# Reviewing a nanobody against a bacterial Sel1 repeat family protein

The target, a bacterial Sel1 repeat family protein: MLFELGMTYATGRDVPADLVSAHKWFNLAAMKGNRDAVRYRKEISEEMTSADIAEAQRAAREWLTMQ

The starting nanobody, numbered sequentially along the chain: QVQLVESGGSLVQPGGSLRLSCAASGRTLSNDNIGWFRQAPGKEREFVAAINSSGGNKNYADSAKGRFTLSRDNTKNTVYLQMNSLKPDDTAVYYCAAARRIVPTRRPERYDYWGQGTQVTVSS

The two are predicted to dock like this:
Amino acid sequence: MLFELGMTYATGRDVPADLVSAHKWFNLAAMKGNRDAVRYRKEISEEMTSADIAEAQRAAREWLTMQ
Amino acid sequence: QVQLVESGGSLVQPGGSLRLSCAASGRTLSNDNIGWFRQAPGKEREFVAAINSSGGNKNYADSAKGRFTLSRDNTKNTVYLQMNSLKPDDTAVYYCAAARRIVPTRRPERYDYWGQGTQVTVSS
């Protein structure tokens, strides 16, 4: 589910593309051992500003505290 | 074995429109990002626009926003660049390029296959 959310936001298939959201969900999937999430997070990071990446990381940490 | 062929370049007046096509043989583009780049004489190749494989993620250079529109037809293995409101500054050879990725990229070094280019000339 986490990885699929990352793909959904990265590709803009069912929702408008949003790389901050994609990075957040790939971060969370990567923490659970998903190797494709690590690779795709790296790919999309090339197209993001450092501020966008920091926001994605913050959002991932926030989601974890709300579990 | 893999060939990308651009077409549709021609001479047009300022304010005119052109539609460029990027067609592939030897490779199915349905899994590829397609990027459009251009190079004017004496200048470095610059990014114009890119579209991901599903068409759901598109990226345009600032110079293209509002004037150029990407689309793709995977049944014809072709990507289109609709260029409206053309200006003399748009004069260049336009190249399409393909890369296996999930998101568009502005970085030419990330593209594995390149077409030969099609000339667009906008002359006042």

All structures and binding effects here are computed, so however plausible, they remain unmeasured predictions.

## Position 101 and the CDR2 loop

Adding R101Y to the binder should make binding far weaker. In the baseline, CDR3 residue R101 forms salt bridges with the target's helical E43, E46 and E47, and also packs against E43 and hydrogen bonds to its backbone. The variant has no reliable modelled pose, probably because neutral tyrosine cannot balance this cluster of negative charge.

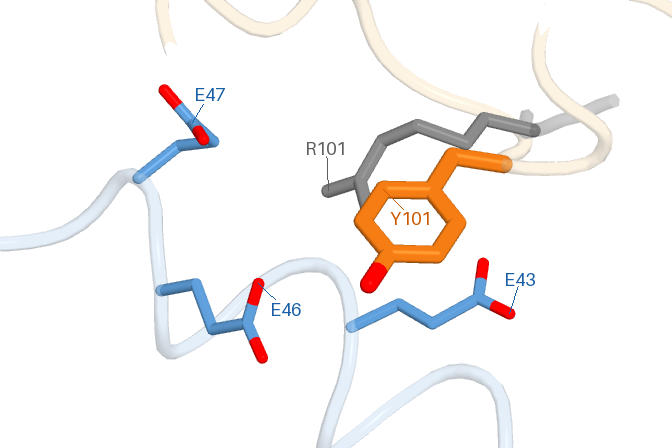
R101Y beside target E43, E46 and E47, with the old side chain gray, the new one orange and target residues blue. Here and below, any dashes link polar atoms that lie close in one sampled model; the description keeps to bonds found in a majority of the models.

For S54G/G56K/R101S, predicted binding is greatly weakened relative to the baseline, and the complex again cannot be modelled with confidence. The original S54 and G56, in CDR2, only graze the target around T11. Losing the charge of R101 is the likeliest cause, though the substitutions cannot be separated.

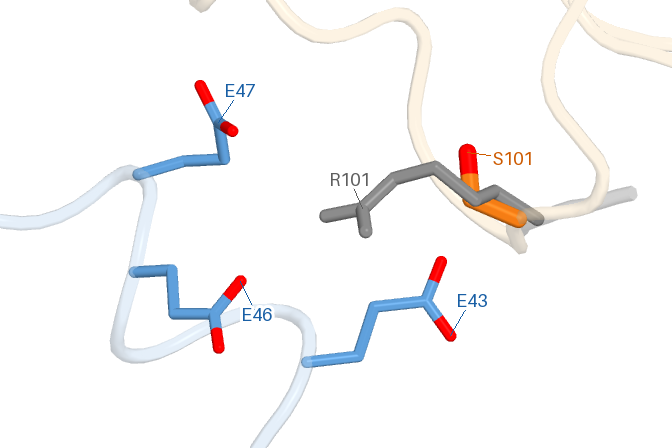
R101S with target E43, E46 and E47.

Introducing S54Y leaves the predicted affinity about the same. Serine only brushes target T11, whereas tyrosine packs against the target's loop residue R13. Meanwhile binder R101 loses its salt bridge to E43, which may cancel the gain.

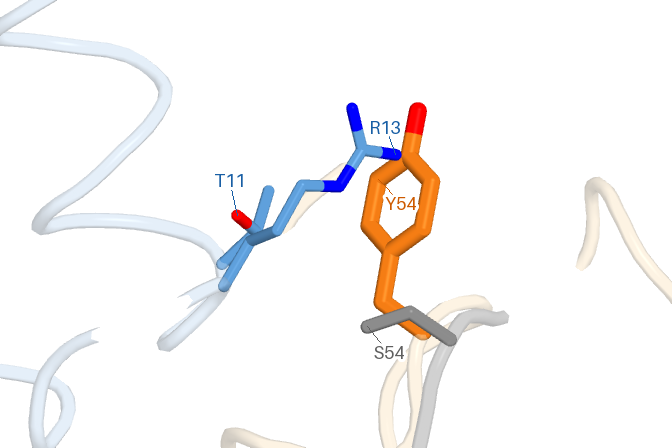
S54Y with target T11 and R13.

## The CDR3 core and its CDR2 neighbors

R101H/I102H/V103Y should make binding much weaker. In the baseline, I102 rests against target M7, F26, Y40 and I44, V103 rests against A10, E43 and I44, and both hydrogen bond to E43 through their backbones. No dependable pose emerges for the variant. Removing a charge while placing polar rings on a largely hydrophobic surface plausibly disrupts the whole site.

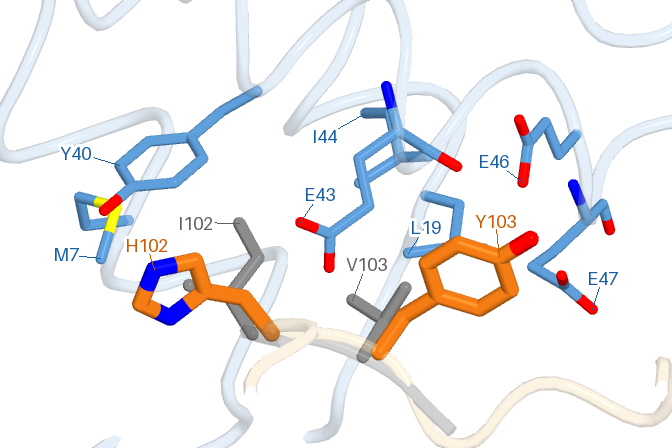
V103Y and I102H laid onto the earlier design's pose, with target residues including M7, Y40, E43 and I44.

With S54Q/G56M/P104L, the prediction is weaker binding than the baseline. Q54 and M56 only skim the target loop around R13, and L104, like the proline before it, hardly reaches E47. Binder N57 loses its hydrogen bond to the backbone of target A10 and its packing on A17, suggesting that CDR2 is displaced with little gained in return.

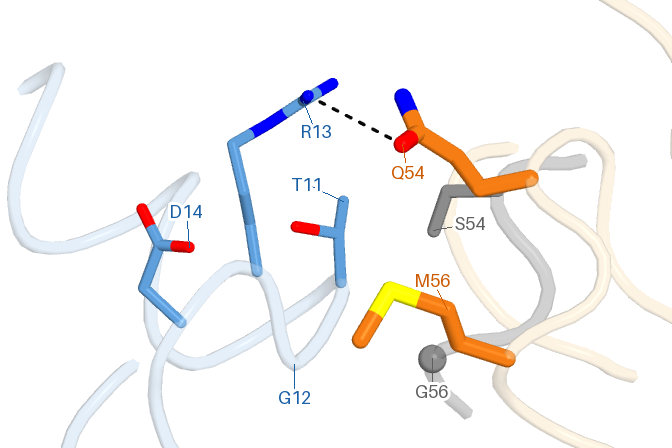
G56M and S54Q with target T11, G12, R13 and D14.

Introducing S54N increases the predicted affinity. Asparagine keeps the faint contact with target T11 and adds an equally faint one with R13. A small polar amide may suit this edge of the site, but such marginal contacts do not really explain the gain. S54N joins the baseline.

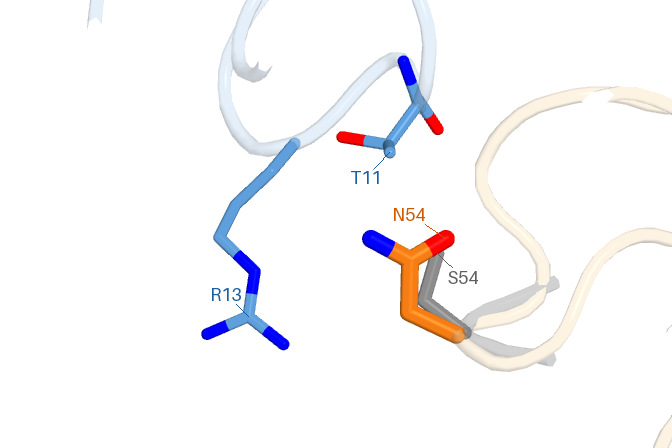
S54N with target T11 and R13.

Adding N57Y should make binding weaker. In the current baseline, N57 hydrogen bonds to the backbone of target A10, makes a main-chain hydrogen bond with T11 and packs on A17. Tyrosine packs on A17 and L19 but gives up that hydrogen bonding, and binder V103 stops packing on E43. The extra surface seems a poor trade for a well-placed amide.

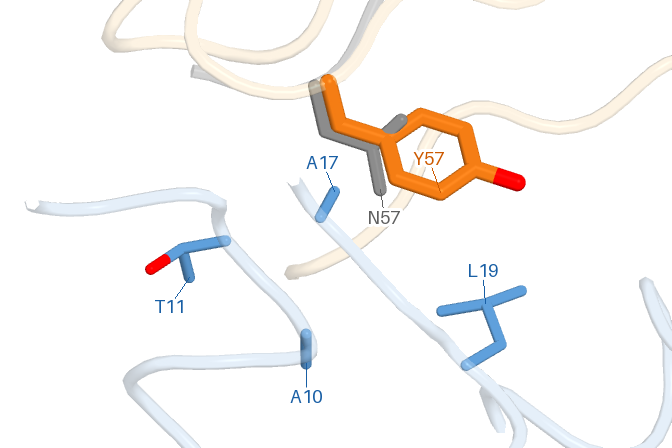
N57Y with target A10, T11, A17 and L19.

For I102L, predicted binding improves on the baseline. Leucine keeps target M7, F26 and Y40 and the backbone hydrogen bond to E43, while exchanging I44 for A10 and T11. Branching farther from the backbone, it apparently fits this helical surface better, even though binder R101 loses its hydrogen bond to the E43 backbone and V103 its packing on E43. I102L is carried forward.

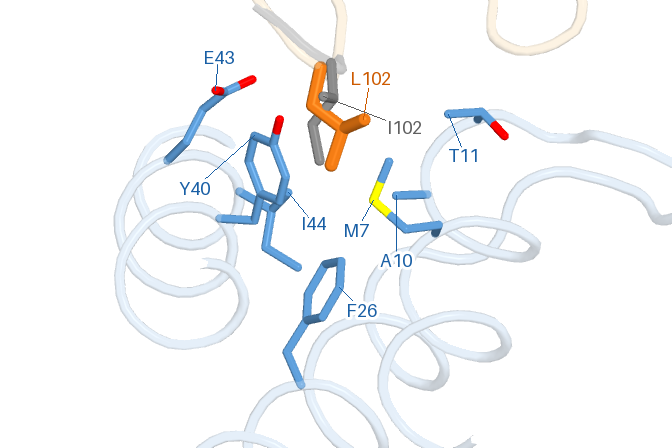
I102L with target M7, A10, T11, F26, Y40, E43 and I44.

## CDR3 along the glutamate-bearing helix

Introducing N54F/R101W/R106W sharply decreases the predicted affinity and leaves no trustworthy pose. N54 and R106 make only glancing contacts in the baseline, the latter with target E47. Suspicion therefore falls mainly on R101W, since tryptophan cannot form salt bridges, though the other aromatic rings may contribute.

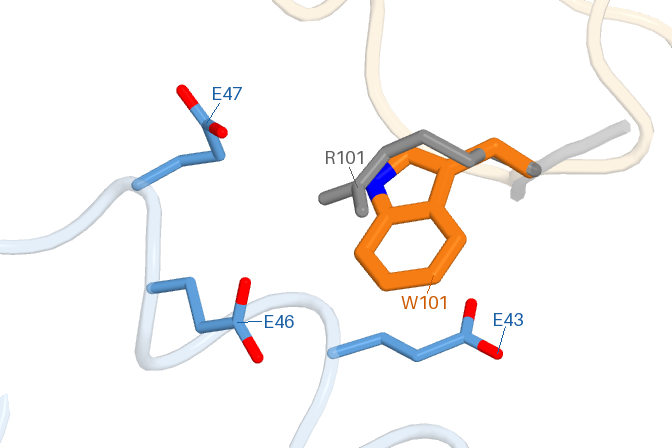
R101W with target E43, E46 and E47.

Adding R110K should make little difference to binding. Lysine preserves this CDR3 position's salt bridge with target E46, so either positive side chain seems to serve. The baseline keeps arginine.

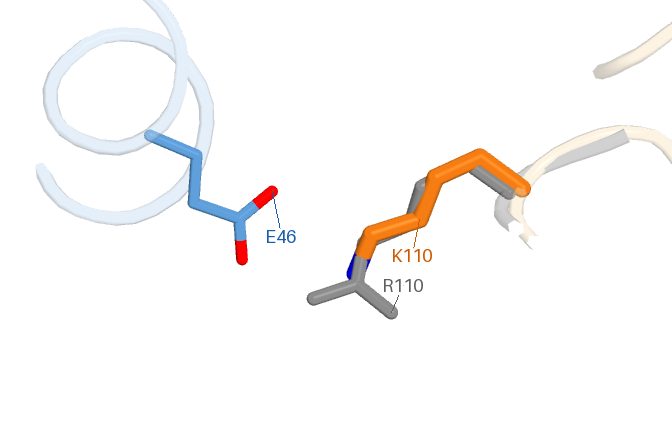
R110K with target E46.

With V103Y, predicted binding falls far below the baseline. Tyrosine retains the backbone hydrogen bond to target E43 but leaves A10 and I44 for L19 and E47. Binder L102 gains packing on E43 and loses it on T11, while N57 loses its hydrogen bond to A10. The ring appears too large for valine's niche, unsettling both CDR2 and CDR3.

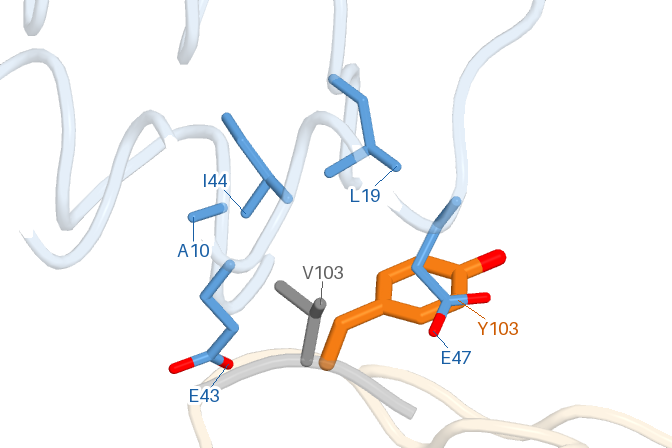
V103Y with target A10, L19, E43, I44 and E47.

Introducing R107Q decreases the predicted affinity. Arginine lies against target E46 and hydrogen bonds to its backbone, whereas glutamine makes only passing contact with E46 and E47. The shorter, neutral side chain presumably lacks the reach, and perhaps the charge, to hold this spot.

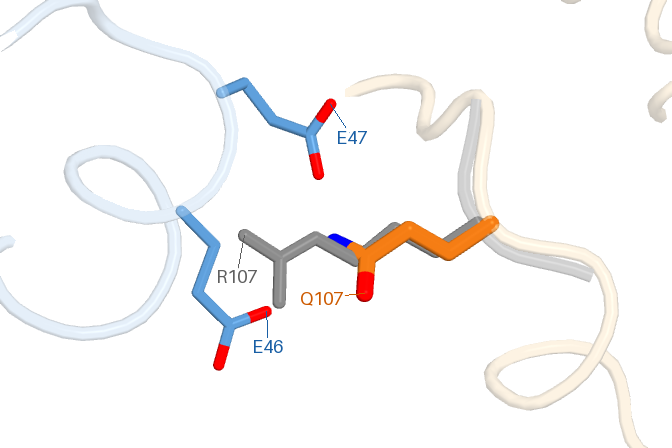
R107Q with target E46 and E47.

G56Y/R101H/L102R should make binding far weaker, and the variant yields no convincing pose. Histidine, mostly neutral, is unlikely to maintain the salt bridges of R101. Arginine at 102 is probably no substitute, since it puts a charge where leucine meets target M7, F26 and Y40. The effect of tyrosine at the lightly contacting position 56 cannot be separated out.

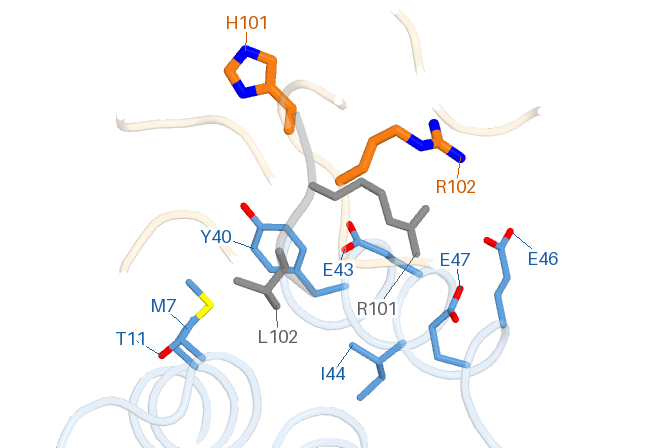
L102R and R101H laid onto the earlier design's pose, with target residues including M7, Y40, E43, E46 and E47.

## CDR1 and the flanks of the CDR3 core

For R100E, predicted binding is essentially unchanged from the baseline, which keeps R100. Neither side chain makes a lasting target contact. A charge reversal is thus tolerated right beside R101, suggesting that the placement of a positive charge matters more than the loop's net charge.

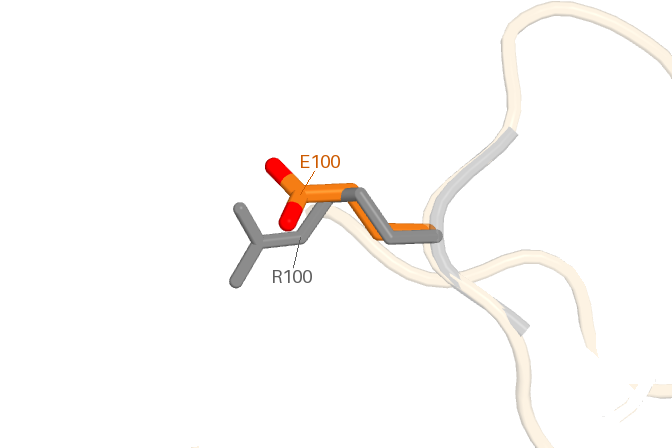
R100E, with no target residue near enough to draw.

Introducing N31G leaves the predicted affinity much as it is. This CDR1 position has no persistent contact with the target before or after, and the substitution is not kept.

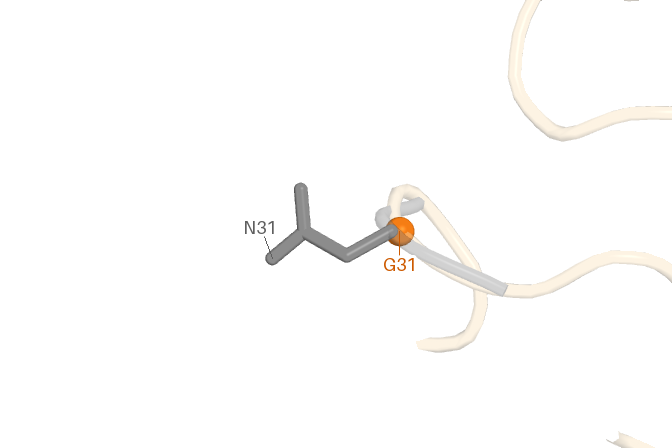
N31G, with no target residue close enough to show.

Adding L29I/N33V/R110K should make binding tighter. K110 keeps the salt bridge with target E46, and binder V103 regains its packing on E43. CDR1 positions 29 and 33 make no consistent target contact in either form. Since R110K alone makes little difference, the CDR1 substitutions may help indirectly, perhaps by supporting CDR3, but neither is isolated. The whole set enters the baseline.

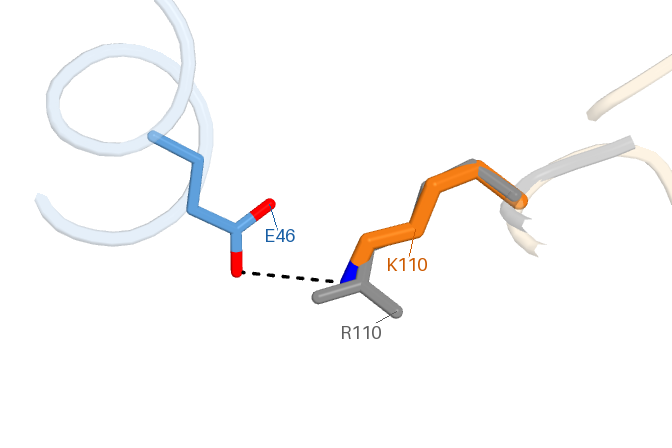
R110K with target E46.

With G56F/N57I/R107F, predicted binding is much weaker than the baseline. F56 packs on target G12 and R13, I57 on T11 and A17, and F107 on E47. However, the hydrogen bonds from N57 to the A10 backbone and from R107 to the E46 backbone disappear. As the single substitutions at 57 and 107 also suggest, these polar contacts seem hard to replace.

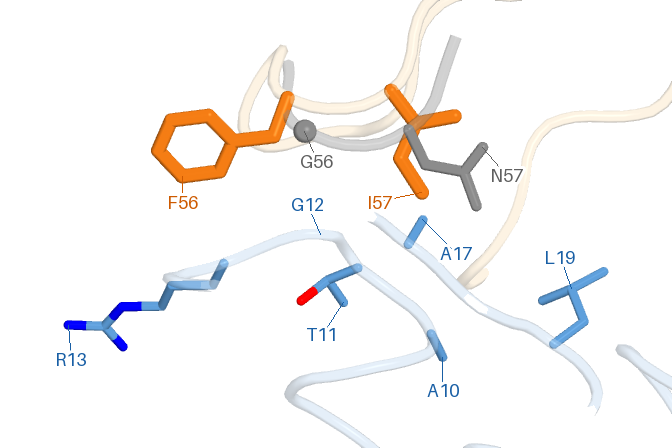
N57I and G56F with target A10, T11, G12, R13, A17 and L19.

Introducing V103T/R106F/R107L greatly decreases the predicted affinity. Threonine keeps the backbone hydrogen bond to target E43 and adds one from its side chain, but loses valine's packing on A10, E43 and I44. F106 remains marginal at E47, and L107 has no stable contact at all. The losses at 103 and 107 probably both count, though their shares are unknown.

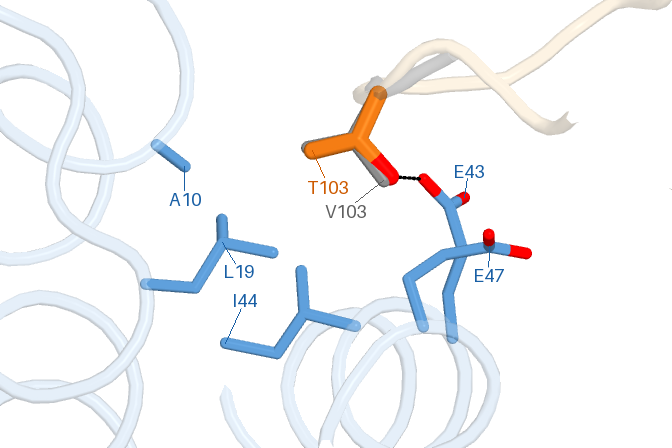
V103T with target A10, L19, E43, I44 and E47.

## What the target favors

The best design carries L29I/N33V/S54N/I102L/R110K. It has a confidently modelled interface and is predicted to bind far better than the starting nanobody.

Its sequence: QVQLVESGGSLVQPGGSLRLSCAASGRTISNDVIGWFRQAPGKEREFVAAINSNGGNKNYADSAKGRFTLSRDNTKNTVYLQMNSLKPDDTAVYYCAAARRLVPTRRPEKYDYWGQGTQVTVSS

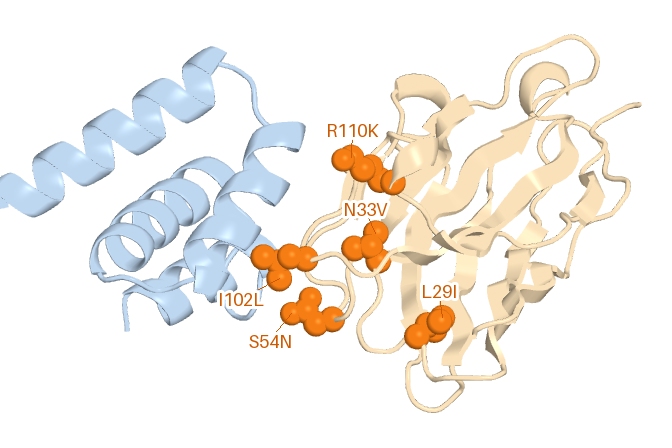
The whole final complex, with the target pale blue, the binder pale orange and side chains that differ from the start as orange spheres.

The predictions favor a CDR3 that combines well-placed positive charge with compact hydrophobic packing. Binder R101 faces target E43, E46 and E47, and every variant that replaces it loses a reliable pose. R107 holds E46 and its backbone, while either lysine or arginine at 110 supplies a salt bridge to E46. Leucine is preferred over isoleucine at 102, against target M7, A10, T11, F26 and Y40, and valine suits the niche for 103 by A10 and I44.

Hydrogen bonds complete the modelled site: the backbones of binder 102 and 103 bond to E43, T105 to E47, and the CDR2 residues N52 and N57 to the backbones of T11 and A10. N52 and T105 are never varied, so their importance is inferred from contacts alone. Asparagine is favored at 54, and I29 and V33 are worth keeping together, while 31 and 100 tolerate the changes tried.

The predictions argue against removing the arginine at 101 or 107, enlarging V103 to an aromatic ring, or trading the hydrogen bond of N57 for packing. Polar or charged side chains at 102 and 103 also look unpromising, although, tyrosine at 103 aside, they are only seen alongside other substitutions.